Student: How does a small helical binder hold a surface where greasy and aromatic side chains lie among charged ones? That is the problem at this site on dihydrofolate reductase from Gammaproteobacteria.

The target sequence is: MSSKILPSRTTSATLVSRQPLPSKAPPLPAVSLIVAMTPDRVIGRDGDLPWHLSADLKHFKATTMGQPVVMGRKTYDSIGRPLPGRPNIVVTHNSGLRIDGVTVVNSPEQGLEAAGNAAEIFIIGGARLYQTALEQADHLYVTWVLAKVDGDTFFPAVDWSEWRLLQRSAMQFEKNFAFYFAVYRRRRNPVD

The starting 63-residue minibinder is: MLSSVVRYLASRLPDPERERIADFIRHVLNESSDDSDDESLRFTRREKQIIIRFFIELARSSQ

Co-folded model of the target and the binder:
């Protein structure tokens, strides 16, 4: 009889003709903030980091590599050059500013738009850009530096009830600092 | 036990410092809960000792 099962129907129905085309634009990129801070949210002093932790620098590089990084002008000046292997986007009010190898925009919103079709966009500072972007953030990549240091620049306050811890590294030590990495995701539905 | 110790030590900090670290205190208490859904997210005993030592030193330096 039909020793020939409907292989063409099963195959074609499963693969192509039964899959509806997406009716809407591709999903927007995930917006992520990445920061190293103390328990009282110090992120800077006099335009620089209050610490130098090689494991944190390696973590930052590994986390952001291949993805757009968005930063304020002061953060770019502190780094001093475009970060290799990543689209660099600098937000500044100076409409005449041009930097070779860097996309310069004039608002945080333009910074996110300039990231294009990336899967994930990393906001890397400073404090003003963190504050603006926190409202839109999907992830927080935090290095918790267990130290009391005097600083003049702070990460904005976070309502941690809106955030779920996804990952945490083991505690590490370098130059008398204890620190660890944590990744948080914004909760989609508070009642779930 | 970490959450009880951390809460006690944090209560001894001056109000301005307590306000500045409140977010971390809340974060630590959530991570130290025995009710954590993912065991890999819990601090080890050694890590808890490091956190406790940090808060003791913070409280000491705030006197």
């Amino acid at each position: 009889m039909s020793s020939k099962i409907l292989p063409s129907r099963t195959t074609s129905a499963t693969l192509v003709s039964r899959q509806p085309l997406p009716s809407k634009a591709p999903p927007l990129p995930a917006v992520s903030l990445i920061v190293a801070m103390t328990p009282d949210r110090v992120i800077g002093r006099d335009g620089d980091l209050p610490w130098h932790l090689s494991a944190d620098l390696k973590h930052f590089k590994a986390t952001t590599m291949g993805q757009p990084v968005v930063m304020g002008r002061k953060t770019y000046d502190s780094i001093g050059r475009p970060l290799p292997g990543r689209p660099n986007i600098v937000v500044t009010h100076n409409s005449g500013l041009r930097i070779d190898g860097v996309t310069v925009v004039n608002s945080p919103e333009q910074g996110l738009e300039a990231a294009g079709n990336a899967a994930e966009i990393f906001i890397i500072g400073g404090a003003r850009l963190y504050q603006t972007a926190l409202e839109q953030a999907d992830h927080l990549y935090v290095t918790w530096v267990l130290a009391k240091v005097d600083g003049d620049t702070f990460f904005p306050a976070v309502d941690w009830s809106e955030w779920r811890l996804l990952q945490r590294s083991a505690m590490q030590f370098e130059k008398n600092f204890a620190f660890y990495f944590a990744v948080y995701r914004r909760r989609r539905n508070p009642v779930d | 036990m970490l959450s009880s110790v951390v809460r006690y030590l944090a209560s001894r900090l001056p109000d301005p410092e307590r306000e500045r670290i409140a977010d971390f205190i809340r974060h630590v208490l959530n991570e130290s809960s025995d009710d954590s859904d993912d065991e890999s997210l819990r601090f080890t005993r050694r890590e808890k000792q490091i956190i406790i030592r940090f808060f003791i030193e913070l409280a000491r330096s705030s006197q």

Tutor: It has to cover nonpolar surface while giving partners to the polar groups it takes out of water. All the structures and binding effects we discuss are inferred by computation, not observed.

Student: The first round is F24L+I50F. The binder's Phe24 rests on the target's Pro39, Trp144 and Leu146, and its Ile50 on target Met171 and Phe173. What happens?

Tutor: Predicted binding is greatly reduced, and no reliable pose emerges. Leucine may underfill one spot or phenylalanine crowd the other, but their effects can't be separated.

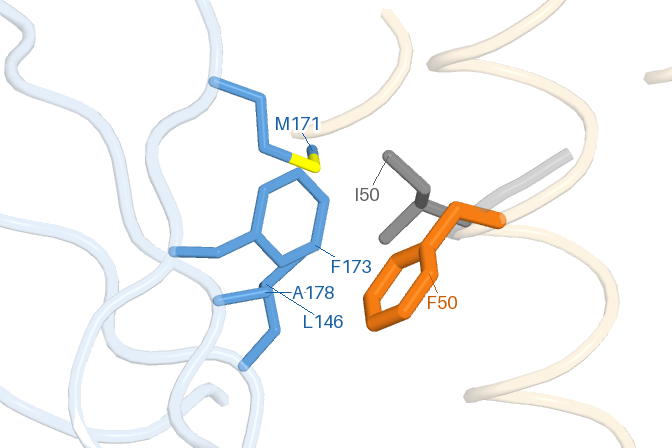
I50F is shown with the old side chain gray, the new one orange, and target Leu146, Met171, Phe173 and Ala178 blue. Here and below, any dashes link polar atoms that lie close in one sampled model; the description keeps to bonds found in a majority of the models.

Student: What about I51N? Ile51, on the binder's third helix, touches target Met171.

Tutor: This design is far less likely to bind, by the model. It can't be placed with confidence, probably because a polar amide is a poor partner for methionine's greasy side chain.

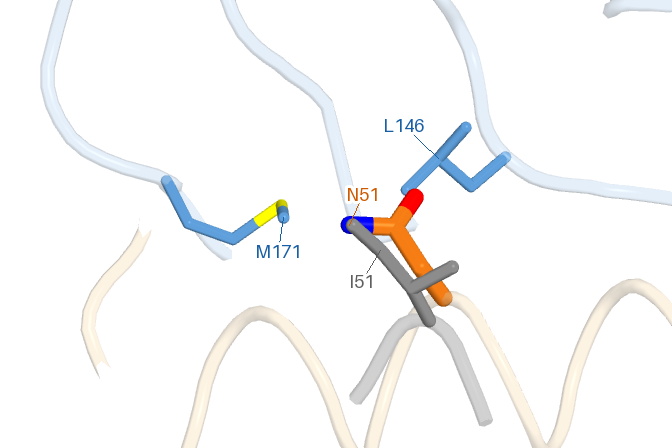
I51N is shown near target Leu146 and Met171.

Student: And I21Y+H27E, on the second helix? Ile21 lies against target Pro39 and Asp40. His27 touches target Trp144 and Tyr184, and hydrogen-bonds to Tyr180 and Tyr184.

Tutor: Predicted binding is essentially unchanged, so neither mutation is kept. Both new residues preserve the old contacts, which may explain the tie, and binder Ser61 gains a hydrogen bond to target Lys148.

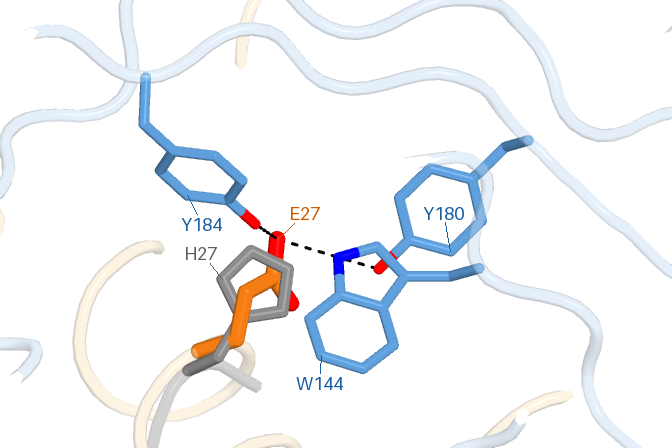
H27E is shown with target Trp144, Tyr180 and Tyr184.

Student: Binder Phe54 covers target Pro39, Leu146 and Ala147. How does F54K fare?

Tutor: It is computed to be unfavorable. Lysine keeps only the Leu146 contact, suggesting that a thin, charged chain can't cover this nonpolar patch as the phenyl ring does.

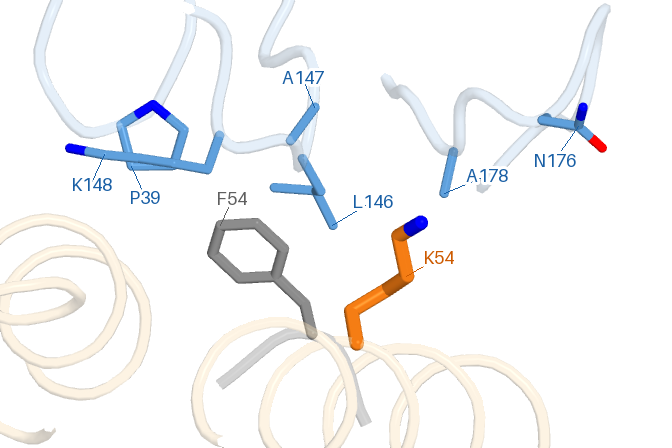
F54K is shown among target Pro39, Leu146, Ala147, Lys148, Asn176 and Ala178.

Student: And F54W, putting a larger ring on that patch?

Tutor: That is also predicted to impair binding. Tryptophan reaches all three partners, but binder Arg20 loses its salt bridge to target Asp40. The patch seems to suit phenylalanine's size and shape, beyond just its greasiness.

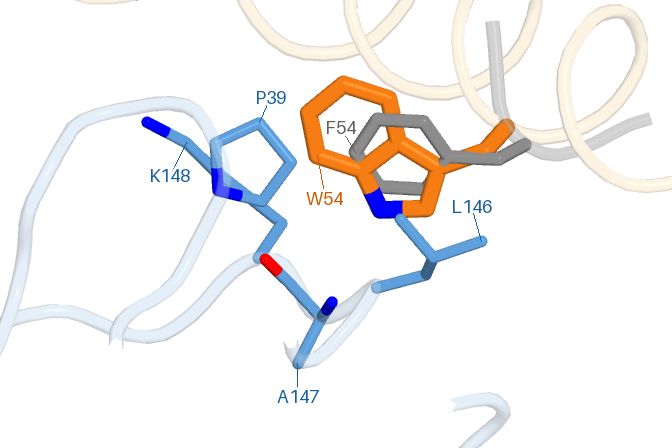
F54W is shown against target Pro39, Leu146, Ala147 and Lys148.

Student: What does N30L do? Asn30, on the binder's second helix, has no lasting contact with the target.

Tutor: Predicted binding is improved, and this becomes the running best. Leu30 has no lasting contact either, and the binder's Arg20 salt bridge disappears, so the contacts don't explain the gain. Leucine favors helices more than asparagine does and may steady this one.

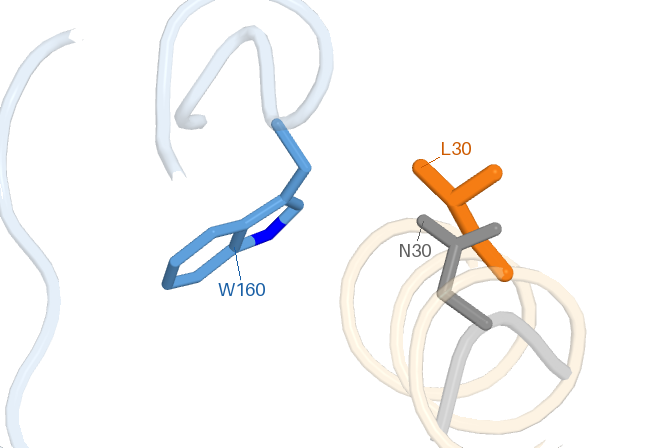
N30L is shown with target Trp160.

Student: Y8D changes the binder's first helix, where Tyr8 has no regular target partner. Does it matter?

Tutor: It is computed to be about neutral and is left behind. Asp8 finds no partner either. Elsewhere, binder Arg20, Asp23 and His27 gain polar contacts with target Asp40, Trp160 and Trp144, respectively, without evident benefit.

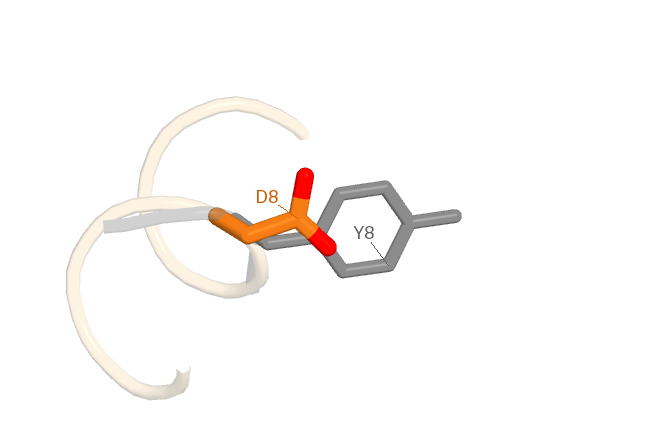
Y8D is shown with the old binder laid onto the new pose and no target residue near enough to draw.

Student: What of E47L? Binder Glu47 forms a salt bridge with target Arg168, and both touches target Met171 and hydrogen-bonds to its backbone.

Tutor: It is predicted to impair binding severely. Leu47 settles against target Leu146, Met171 and Tyr180, but the pose shifts. Despite new contacts elsewhere, Leu41 in the binder's loop loses its hold on target Leu165, Gln167 and Arg168. Glutamate's directional bonds probably keep the binder aligned in a way that leucine cannot.

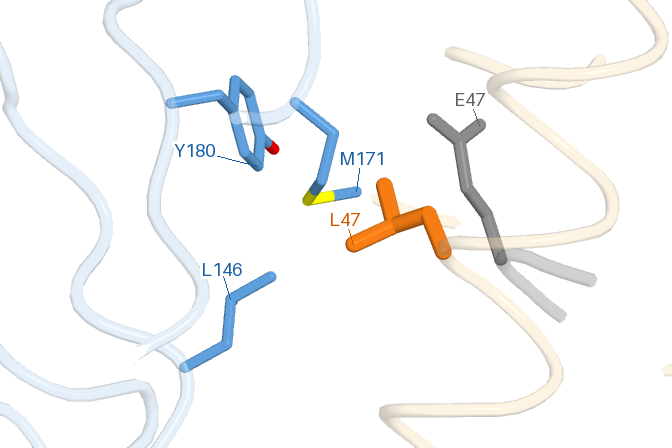
E47L is shown by target Leu146, Met171 and Tyr180, with the old binder laid onto the new pose.

Student: And L30W, where the binder's leucine still has no consistent contact?

Tutor: Predicted binding is reduced. Trp30 makes no consistent contact itself, while target Trp160 trades its contact with binder Asp23 for one with Val28. The bulky ring may disturb the local fit or support the helix less well.

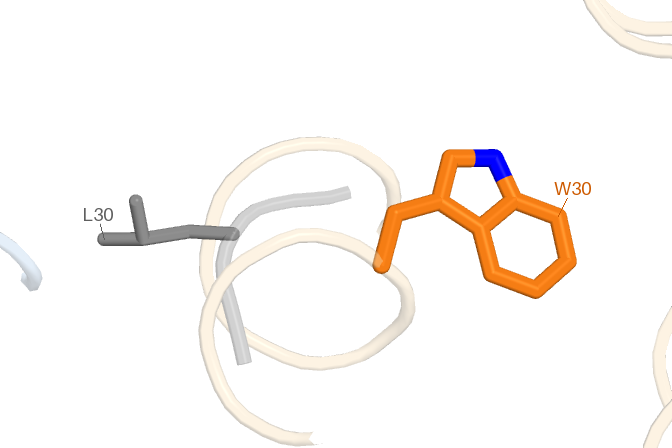
L30W is shown with the old binder overlaid on the new pose and no target residue close enough to draw.

Student: R46E reverses a charge on the binder's third helix, where Arg46 doesn't steadily engage the target. What follows?

Tutor: Predicted binding stays about the same, and the running best keeps arginine. Glu46 also stays unengaged, so this charge appears to matter little.

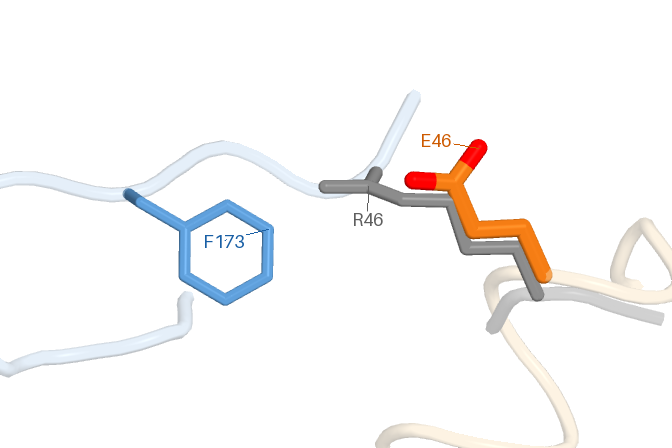
R46E is shown with target Phe173.

Student: How about E31S+I51Q? Binder Glu31 leans on target Leu165, and binder Ile51 on target Met171.

Tutor: The pair is computed to be strongly unfavorable. Ser31 loses its contact, while Gln51 still touches Met171. Elsewhere, binder Glu17 pairs with target Lys148 but nears the like-charged Asp40. A polar amide at position 51 would fit the I51N result, though either mutation could be responsible.

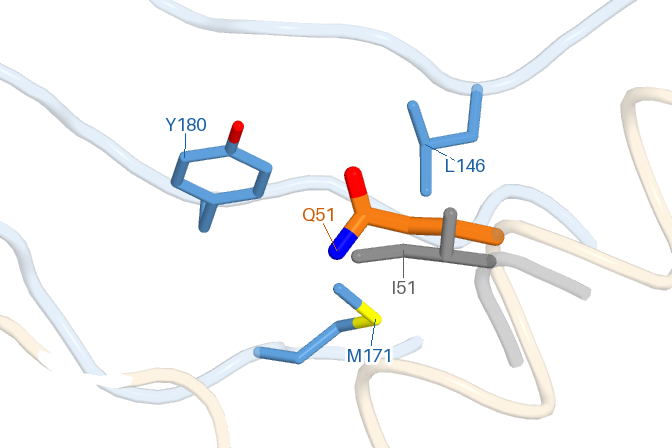
I51Q is shown with target Leu146, Met171 and Tyr180.

Student: What does I21Y do alone, where the binder's isoleucine meets target Pro39 and Asp40?

Tutor: The design is more likely to bind, by the model, so Tyr21 joins Leu30 in the running best. Tyrosine keeps both contacts, and salt bridges form from binder Glu17 to target Lys148 and from binder Arg20 to target Asp40. The broader ring may seat this end of the helix better. Its earlier tie came with Glu27 and Asn30, either of which could have masked a benefit.

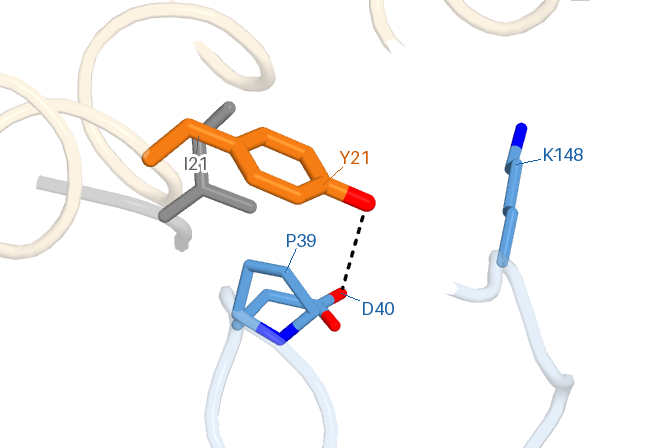
I21Y is shown beside target Pro39, Asp40 and Lys148.

Student: Binder Leu58 lies along target Lys148. What comes of L58Q?

Tutor: Predicted binding is reduced. Gln58 still touches the lysine, so no lost partner explains it. Lysine's long hydrocarbon stem may prefer a compact, nonpolar neighbor.

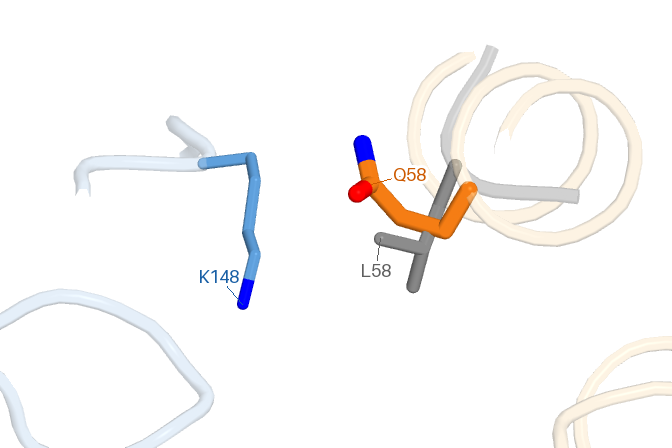
L58Q is shown next to target Lys148.

Student: And E57A+L58W, changing that same leucine along with binder Glu57, which has no stable target contact?

Tutor: Together they are predicted to impair binding greatly. Trp58 still meets target Lys148, and Ala57 has no partner. Tryptophan may be too bulky, or losing glutamate may affect the binder's own helix; this round can't distinguish them.

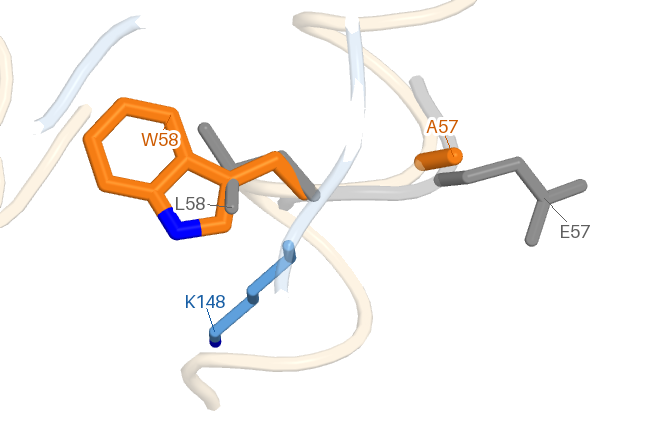
E57A+L58W is shown with target Lys148.

Student: What about R26Q+H27M? In the running best, binder Arg26 has no persistent contact, and His27 now rests on target Trp160.

Tutor: The pair is computed to be favorable, and both are carried forward. Gln26 lies against target Trp160 and hydrogen-bonds to its backbone and to Asp159. Met27 nestles among target Trp144, Trp160 and Tyr184. Binder Asp23 and Leu30 also gain contacts with target Ala157 and Ser161, respectively. Flexible methionine plausibly suits the aromatic cluster and glutamine its polar rim, but neither can take sole credit.

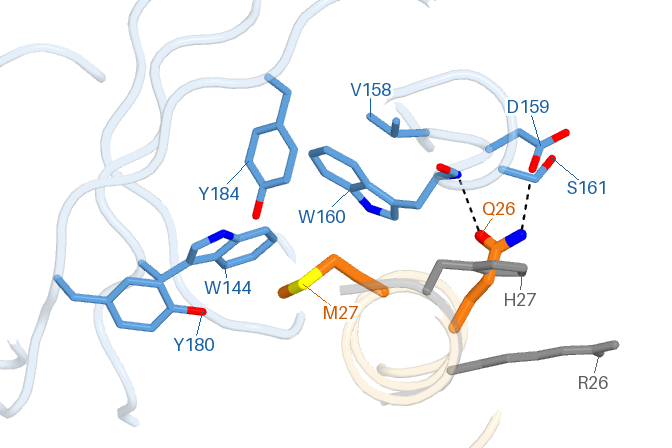
R26Q+H27M is shown with target Trp144, Val158, Asp159, Trp160, Ser161, Tyr180 and Tyr184.

Student: Binder Leu30 now sits against target Trp160 and Ser161. What happens with L30N?

Tutor: The design is less likely to bind, by the model, so leucine stays. Asn30 only grazes those residues, and a new hydrogen bond from binder Tyr21 to target Asp40 doesn't compensate. Leucine probably supplies nonpolar contact here as well as helix support.

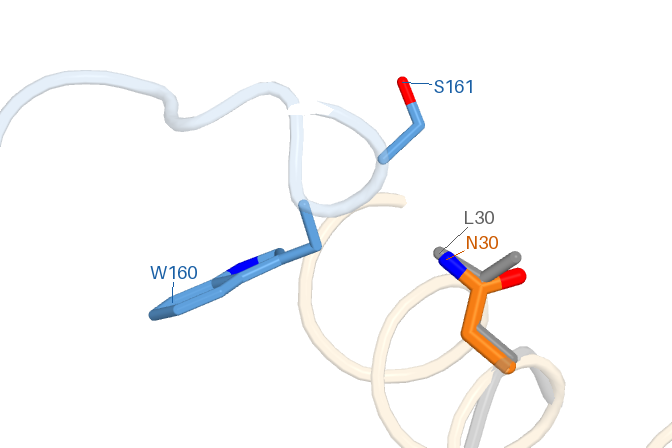
L30N is shown near target Trp160 and Ser161.

Student: Which design comes out best overall?

Tutor: The one carrying I21Y+R26Q+H27M+N30L. Its predicted binding is greatly improved over the start, and its interface is modelled with confidence.

Its sequence is: MLSSVVRYLASRLPDPERERYADFIQMVLLESSDDSDDESLRFTRREKQIIIRFFIELARSSQ

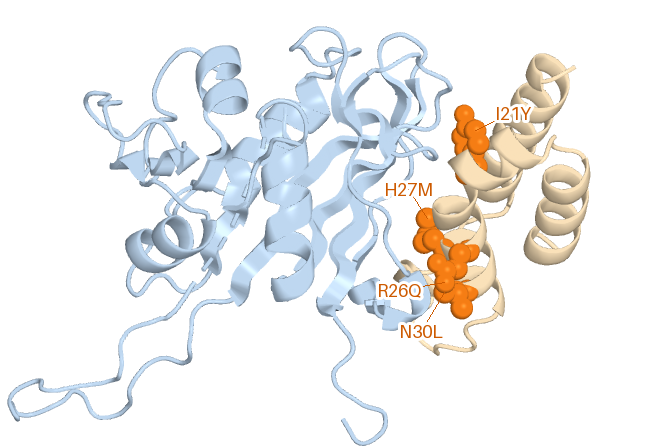
The whole final complex is shown with the target pale blue, the binder pale orange, and side chains that differ from the start as orange spheres.

Student: So what does this target want from a binder?

Tutor: The predictions favor a closely fitted nonpolar center: binder Phe24 and Phe54 over target Pro39 and Leu146, and binder Ile50 and Ile51 against target Met171, though positions 24 and 50 change only together. Beside it they favor a charged anchor, binder Glu47 paired with target Arg168, which the binder's loop also holds through backbone hydrogen bonds.

Along the binder's second helix, they favor tyrosine at 21, leucine at 30, and glutamine at 26 together with methionine at 27 around target Trp160. On the third helix, leucine at 58 suits target Lys148.

They disfavor a polar amide at binder position 51 or 58, lysine at 54, tryptophan at 30 or 54, and leucine in place of the Glu47 anchor. Extra bulk or greasiness alone is not enough: the model prefers side chains that match each patch in both shape and polarity.